Q: A helix on the target presents a tyrosine to the antibody. Which proteins are these?

A: The target is a BMC domain-containing protein from Bacillota. Every structure and binding effect here is computed rather than measured.

Q: The target sequence is: MLNCELIHNPSPGSLQILKRKIHDRELAAYLETHRVEAVGLIQGQLAKILVAADIAEKVANVMVTEIAGSCPQHITMIAVFGSTSAVKVAIEAVQKRG

The starting antibody Fv is: VH: QVQLQQPGAELVKPGASVKLSCKASGYTFTSYVMHWVKQRPGRGLEWIGRIFTGFGRIKYNEKFKSKATLTVDKPSSTAYMQLSSLTSEDSAVYYCARGWTLEIDSLEYWGQGTTVTVSS VL: QAVVTQESALTTSPGETVTLTCRSSTGAVTEGHEPNWVQEKPDHLFTGLIGGTSNRLPGVPARFSGSLIGNKAALTITGAQTEDEAIYFCALVYLGHYVFGGGTKLTVL

Backbone model:
Amino acid sequence: MLNCELIHNPSPGSLQILKRKIHDRELAAYLETHRVEAVGLIQGQLAKILVAADIAEKVANVMVTEIAGSCPQHITMIAVFGSTSAVKVAIEAVQKRG
Amino acid sequence: QVQLQQPGAELVKPGASVKLSCKASGYTFTSYVMHWVKQRPGRGLEWIGRIFTGFGRIKYNEKFKSKATLTVDKPSSTAYMQLSSLTSEDSAVYYCARGWTLEIDSLEYWGQGTTVTVSS
Amino acid sequence: QAVVTQESALTTSPGETVTLTCRSSTGAVTEGHEPNWVQEKPDHLFTGLIGGTSNRLPGVPARFSGSLIGNKAALTITGAQTEDEAIYFCALVYLGHYVFGGGTKLTVL
Repeated sequence: MLNCELIHNPSPGSLQILKRKIHDRELAAYLETHRVEAVGLIQGQLAKILVAADIAEKVANVMVTEIAGSCPQHITMIAVFGSTSAVKVAIEAVQKRG
Repeated sequence: QVQLQQPGAELVKPGASVKLSCKASGYTFTSYVMHWVKQRPGRGLEWIGRIFTGFGRIKYNEKFKSKATLTVDKPSSTAYMQLSSLTSEDSAVYYCARGWTLEIDSLEYWGQGTTVTVSS
Repeated sequence: QAVVTQESALTTSPGETVTLTCRSSTGAVTEGHEPNWVQEKPDHLFTGLIGGTSNRLPGVPARFSGSLIGNKAALTITGAQTEDEAIYFCALVYLGHYVFGGGTKLTVL
């Protein structure tokens, strides 16, 4: 089961929280200096999240990254960055598949 | 002033490889996406792929996955596309184009293109 | 495989409003296709005009606008100028790939 959420025009505070959880330092630094129109958040078990990440990257012009967390049940989250329309396409494709 | 400098022409033999360059100036190279586009006379434009120059993430058009390899050299602000196993089908003009970022992807500023001629 | 279709040629006059269209073989064009418009002038001079349906790119004159009209993407030039004579390509996103139309030759007489 995948939980999917969309943030349109994320607030500075919400972006700051996300940036602290991104291990890709170059991507996190990029987000400091550039506006992001939309963020898709997809959470679930690791195997399903890996499939979701692959689907999102293939179907839309988005950037996908893991959002670090500390959950012992192998529940993980990915963030999907892009335009609102691209993020919606990605989320819809992920939800269709699973 | 944003500029993307490409060599004007490359003459190459069938079966060889060529590495096309796109030298960027007038902006922070690592903050943008670089796209590559192929143009053949009468056949329009084909998108080859893109690279996020700051973090090296690449997406290819499946048609070109085995043909093209995208790389960057951050210190020189230069994007590269290597074309392998050249045939006459690869004779074309190849453009680099700077895109926008994670907000809106676009094909904003273009180089003047490199004409690749594959002939025996 | 998706095909993007544009008018092959259009003629307009200075001061007139002209609309170029961009149709998808897969159905209606939506914002999810992220329509882009690019201008080609002689000697391979390409300039981006519109990204993401309607977003005018930096430095593009205000007479250029992008929209969705009916089931198509559209580029409208309000008050065409002789310097707007060029080939205009649209590009749509399918499965993360840009697919270009064949281009529209705009003549301004």

How do they meet?

A: Numbering runs sequentially along each chain, and residues not labelled heavy or light are the target's. The heavy loops surround that tyrosine, Tyr30, and Met63, with salt bridges to Asp24, Glu26 and Arg35. The light loops reach Val59, Ser83 and Ser85. Each round mutates the incumbent, the best design so far, and is compared with it.

Q: Is light Glu34Ile/Leu95Met tolerated without loss of affinity?

A: Yes, predicted affinity even improves, making this the incumbent. Light position 34 trades a hydrogen bond to Ser83 for packing against Ser85 and Ala86. Light Met95 settles against Val59, which leucine only grazed. Better nonpolar contact may explain the gain, but neither mutation can be credited separately.

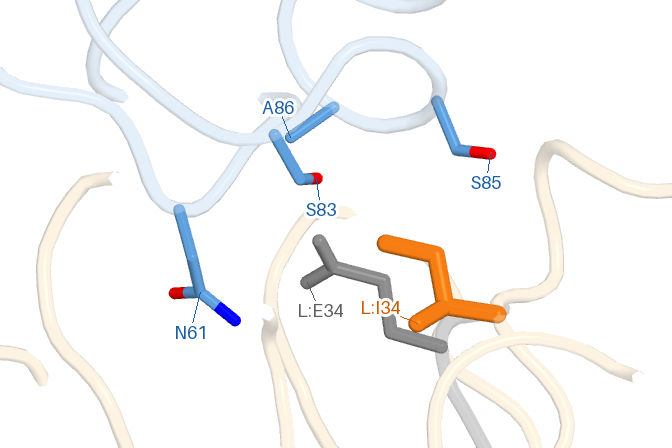
Light Glu34Ile near Ser83, Ser85 and Ala86, with the old side chain gray, the new one orange and target residues blue. These views use one predicted model apiece and draw its polar contacts as dashes; some don't hold up in repeat predictions, and the text doesn't count them.

Q: Up, down or flat: how does heavy Leu102Phe affect binding?

A: Flat in the prediction, so the incumbent stays. Leucine in this CDR-H3 position packs against Tyr30 and Phe81. The ring keeps both and also reaches Leu27, Leu31, Val36, Met63 and Gly82. The patch apparently accepts extra bulk without rewarding it.

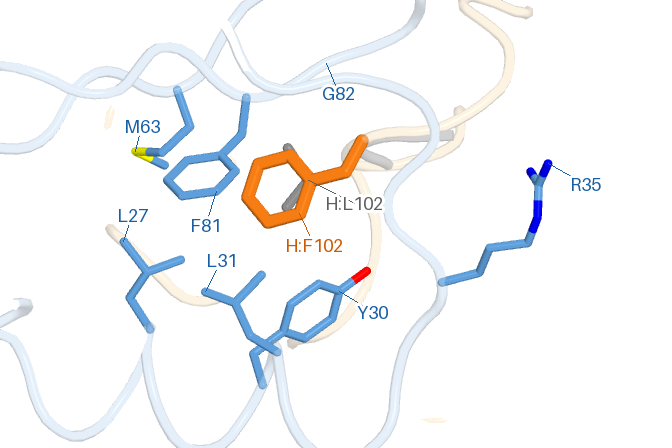
Heavy Leu102Phe among Leu27, Tyr30, Met63 and Phe81.

Q: Say whether heavy Ser31Leu/light Gly96Asn raises binding.

A: It doesn't; predicted binding falls sharply. Heavy Leu31 keeps His34 but loses serine's contact with Tyr30. Light Asn96 adds hydrogen bonds to the backbone around Ala60, while heavy Lys59 and Arg57 lose theirs to Glu57 and Val64. Either mutation could be responsible.

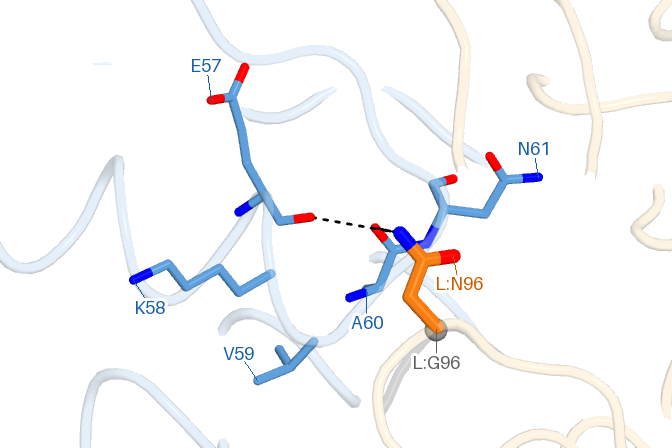
Light Gly96Asn beside the target stretch from Glu57 to Asn61.

Q: Would you expect light Ile34Leu/Tyr98Ser to help engage the target?

A: No, it should hinder engagement severely. Light Ile34 rested against Ser85 and Ala86, and light Tyr98 only brushed Asn61. The variant has no reliable pose, so contacts cannot explain the drop.

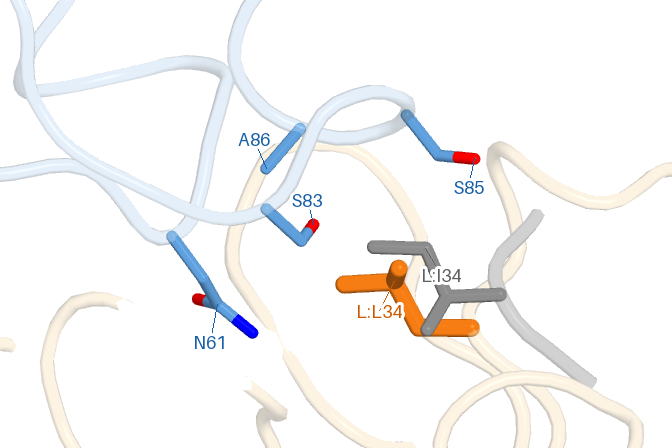
Light Ile34Leu near Ser83, Ser85 and Ala86.

Q: Characterise the binding outcome of heavy Lys59Ser/Thr101Ser.

A: Greatly impaired in the model, with no dependable placement. Heavy Lys59 hydrogen-bonded to the backbone of Glu57, Lys58 and Ala60, probably beyond serine's reach. Heavy Thr101 had no steady target contact, though it may shape its loop.

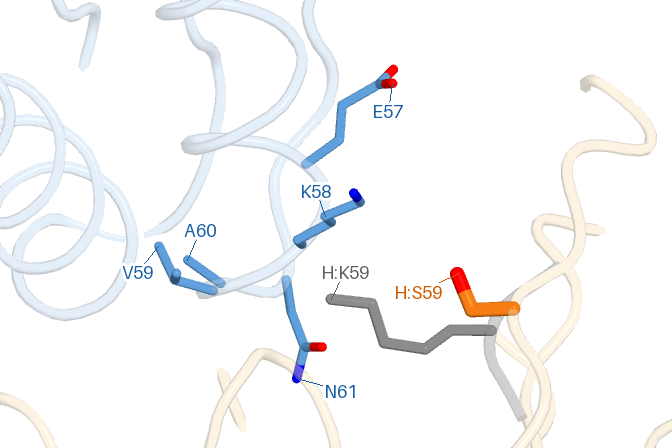
Heavy Lys59Ser near Glu57, Lys58 and Ala60.

Q: Is heavy Phe55Asp/Lys59Phe tolerated?

A: No, much predicted affinity is lost, and the pose becomes uncertain. Heavy Phe55 lay against Glu26, Leu27, Tyr30 and Met63, where aspartate would bring charge to a largely greasy surface beside an acid. Phenylalanine, meanwhile, cannot supply lysine's hydrogen bonds. Both changes could contribute.

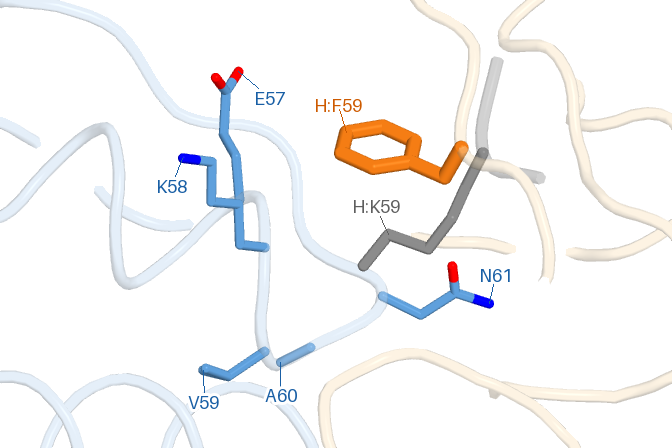
Heavy Lys59Phe near Glu57, Lys58 and Ala60.

Q: Does heavy Leu102Glu send binding up, down or leave it flat?

A: Far down, by prediction, with no trustworthy pose. Leucine sat against Tyr30 and Phe81, and burying a carboxylate among those rings is probably costly.

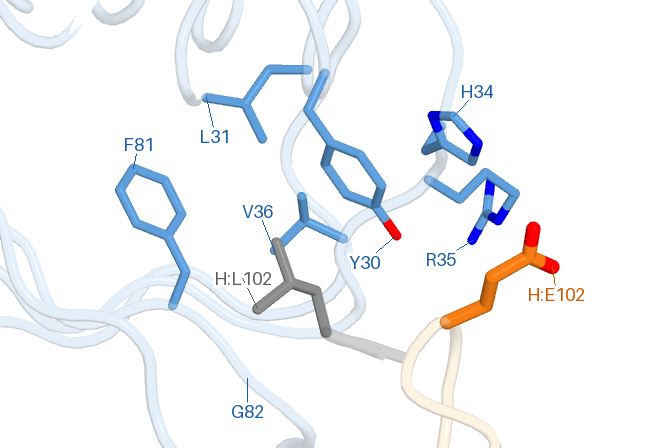
Heavy Leu102Glu, laid onto the earlier design's pose, near Tyr30, Val36 and Phe81.

Q: Say whether light Gly96Ala raises binding.

A: It does in the prediction, and becomes the incumbent. This CDR-L3 residue keeps its backbone hydrogen bond to Val59 and gives up the one to Asn61, while its new methyl group meets Ala60. A snug fit and a stiffer loop may outweigh that loss and those of heavy Arg57's bond to Val64 and heavy Lys59's to Ala60.

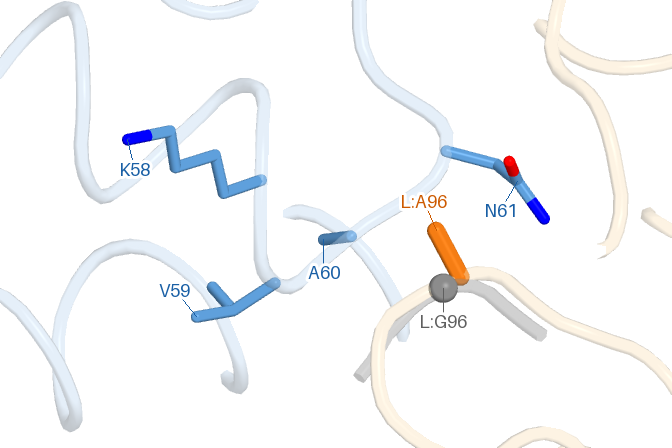
Light Gly96Ala beside Val59, Ala60 and Asn61.

Q: Should heavy Phe55Asp/light Ala96Thr help engagement?

A: No, it should hinder it badly. No convincing pose emerges. The ring covering Leu27, Tyr30 and Met63 is gone again, and branched threonine may crowd Ala60. Their effects cannot be separated.

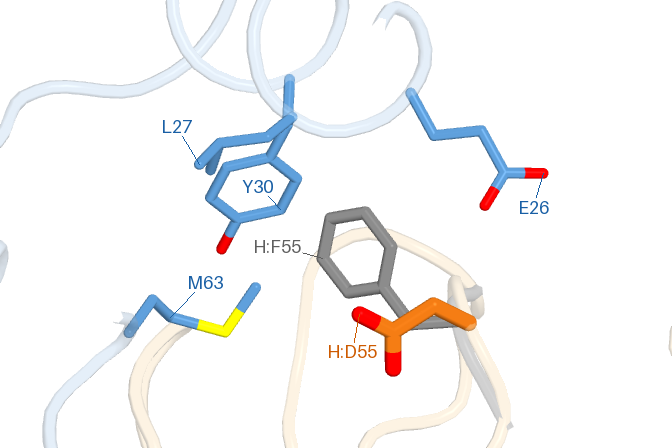
Heavy Phe55Asp, laid onto the earlier design's pose, near Glu26, Leu27, Tyr30 and Met63.

Q: Characterise the outcome of heavy Phe52Trp/light Gly32Leu.

A: Improved predicted binding, and a new incumbent. Heavy Phe52 touched Met63, whereas the broader tryptophan also covers Asn61 and Val62. Light Leu32 lies against Lys88 and Val89, where glycine hardly made contact. Heavy Asp105 also gains a hydrogen bond to Ser83, and light Ala96 one to Asn61. Together the larger side chains plausibly fill unused space.

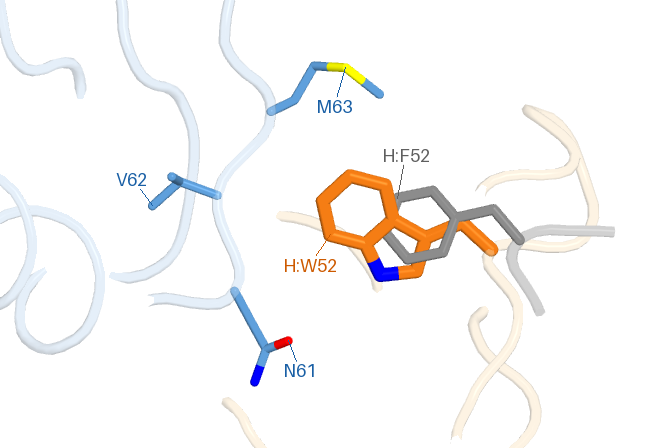
Heavy Phe52Trp against Asn61, Val62 and Met63.

Q: Is heavy Leu102Ser/light Ala96Gly tolerated?

A: No, predicted affinity drops steeply, leaving no reliable pose. Small, polar serine probably cannot replace leucine against Tyr30, Val36, Phe81 and Gly82. Glycine also removes the methyl group at Ala60, undoing an earlier gain.

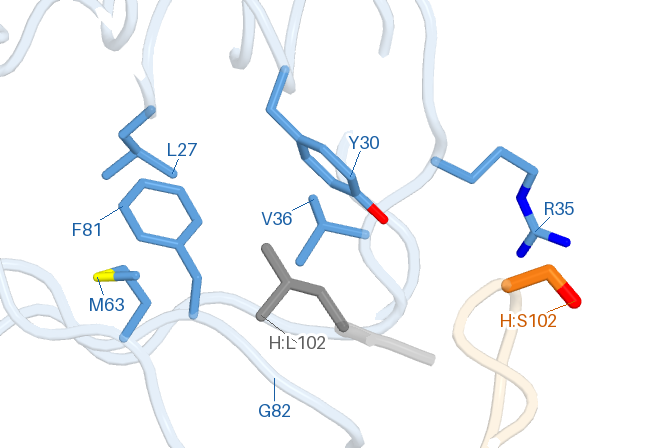
Heavy Leu102Ser, laid onto the earlier design's pose, near Tyr30, Val36, Phe81 and Gly82.

Q: Up, down or flat for heavy Arg50Thr?

A: Down in the model, so the incumbent stands. Arginine hydrogen-bonded to Asn61, while the shorter threonine makes no lasting contact. Despite some gains elsewhere, heavy Trp52 loses Val62 and heavy Arg57 its salt bridge to Asp24, suggesting that the arginine helps seat CDR-H2.

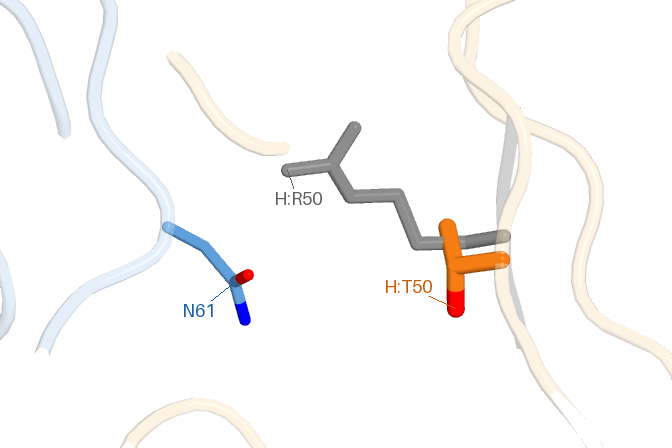
Heavy Arg50Thr near Asn61.

Q: Say whether heavy Ile104Asn/light Met95Asn raises binding.

A: It doesn't; predicted binding is about level, and the incumbent remains. Heavy position 104 only skims Ser83 with either residue. Light Asn95 loosens methionine's contact with Val59, and heavy Trp52 leaves Asn61 and Val62, but light Ile34 regains contact with Ala86 and heavy Ser31 a bond to Tyr30. These shifts may cancel.

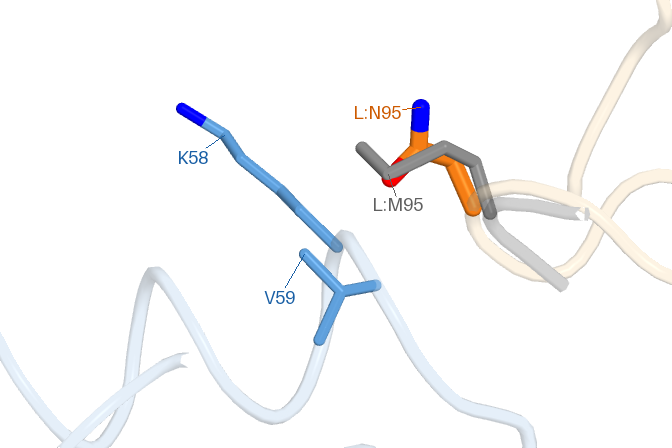
Light Met95Asn beside Lys58 and Val59.

Q: Would you expect light Ala96Gln to help?

A: No, it should hinder engagement greatly. Glutamine bonds to the backbone of Glu57 and Lys58, but alanine's backbone bonds to Val59 and Asn61 vanish. Heavy Lys59 also loses Glu57, heavy Arg57 loses Asp24, and heavy Phe55 leaves Leu27. The longer side chain seems to displace its neighbours.

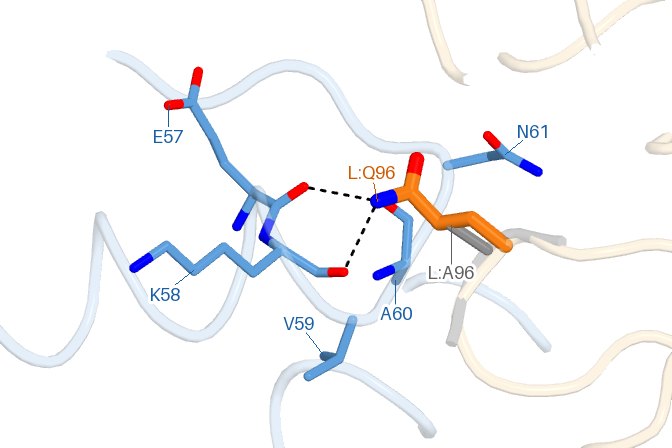
Light Ala96Gln beside the target stretch from Glu57 to Asn61.

Q: Characterise the outcome of heavy Leu102Asp.

A: Severely impaired predicted binding. Leucine's packing against Tyr30, Val36, Phe81 and Gly82 disappears, and aspartate sits near Glu37, which probably repels it. Next door, heavy Glu103 loses its salt bridge to Arg35.

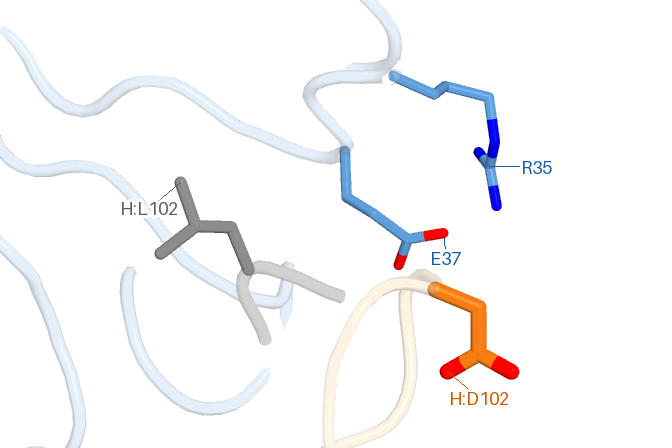
Heavy Leu102Asp near Arg35 and Glu37, with the old binder laid onto the new pose.

Q: Which design comes out best overall?

A: The one carrying heavy Phe52Trp and light Gly32Leu/Glu34Ile/Leu95Met/Gly96Ala. It is predicted to bind far better than the start, with a confidently modelled interface.

Its sequence is: VH: QVQLQQPGAELVKPGASVKLSCKASGYTFTSYVMHWVKQRPGRGLEWIGRIWTGFGRIKYNEKFKSKATLTVDKPSSTAYMQLSSLTSEDSAVYYCARGWTLEIDSLEYWGQGTTVTVSS VL: QAVVTQESALTTSPGETVTLTCRSSTGAVTELHIPNWVQEKPDHLFTGLIGGTSNRLPGVPARFSGSLIGNKAALTITGAQTEDEAIYFCALVYMAHYVFGGGTKLTVL

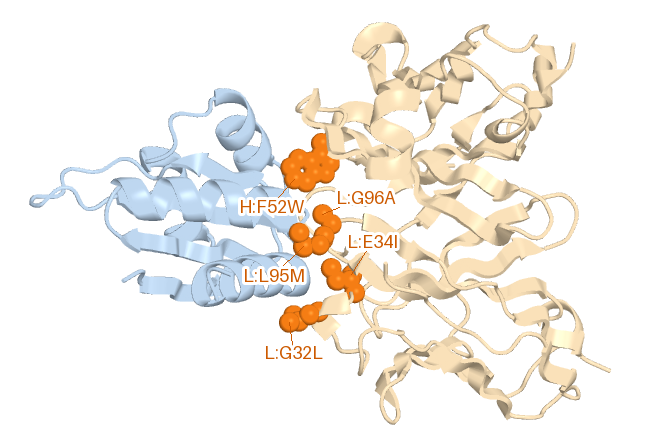
The final complex, with the target pale blue, the binder pale orange and side chains that differ from the start as orange spheres.

Q: What does this target want from a binder?

A: The predictions favor nonpolar cover around Tyr30, Met63 and Phe81. Heavy position 102 takes leucine or phenylalanine, and heavy Phe55 looks worth keeping, though it is only replaced in paired mutations. Light position 96 does best with alanine, which touches Ala60 while preserving the backbone bond to Val59.

Heavy Trp52 with light Leu32, and light Ile34 with light Met95, are favored as pairs that extend the packing, although light Met95 appears replaceable. Long, basic side chains suit the polar contacts, with heavy Arg50 reaching Asn61 and, less certainly, heavy Lys59 reaching the Glu57 backbone.

The predictions argue against acids at heavy 102 and probably heavy 55, shortening heavy Arg50, and anything larger than alanine at light 96, even when it offers new hydrogen bonds.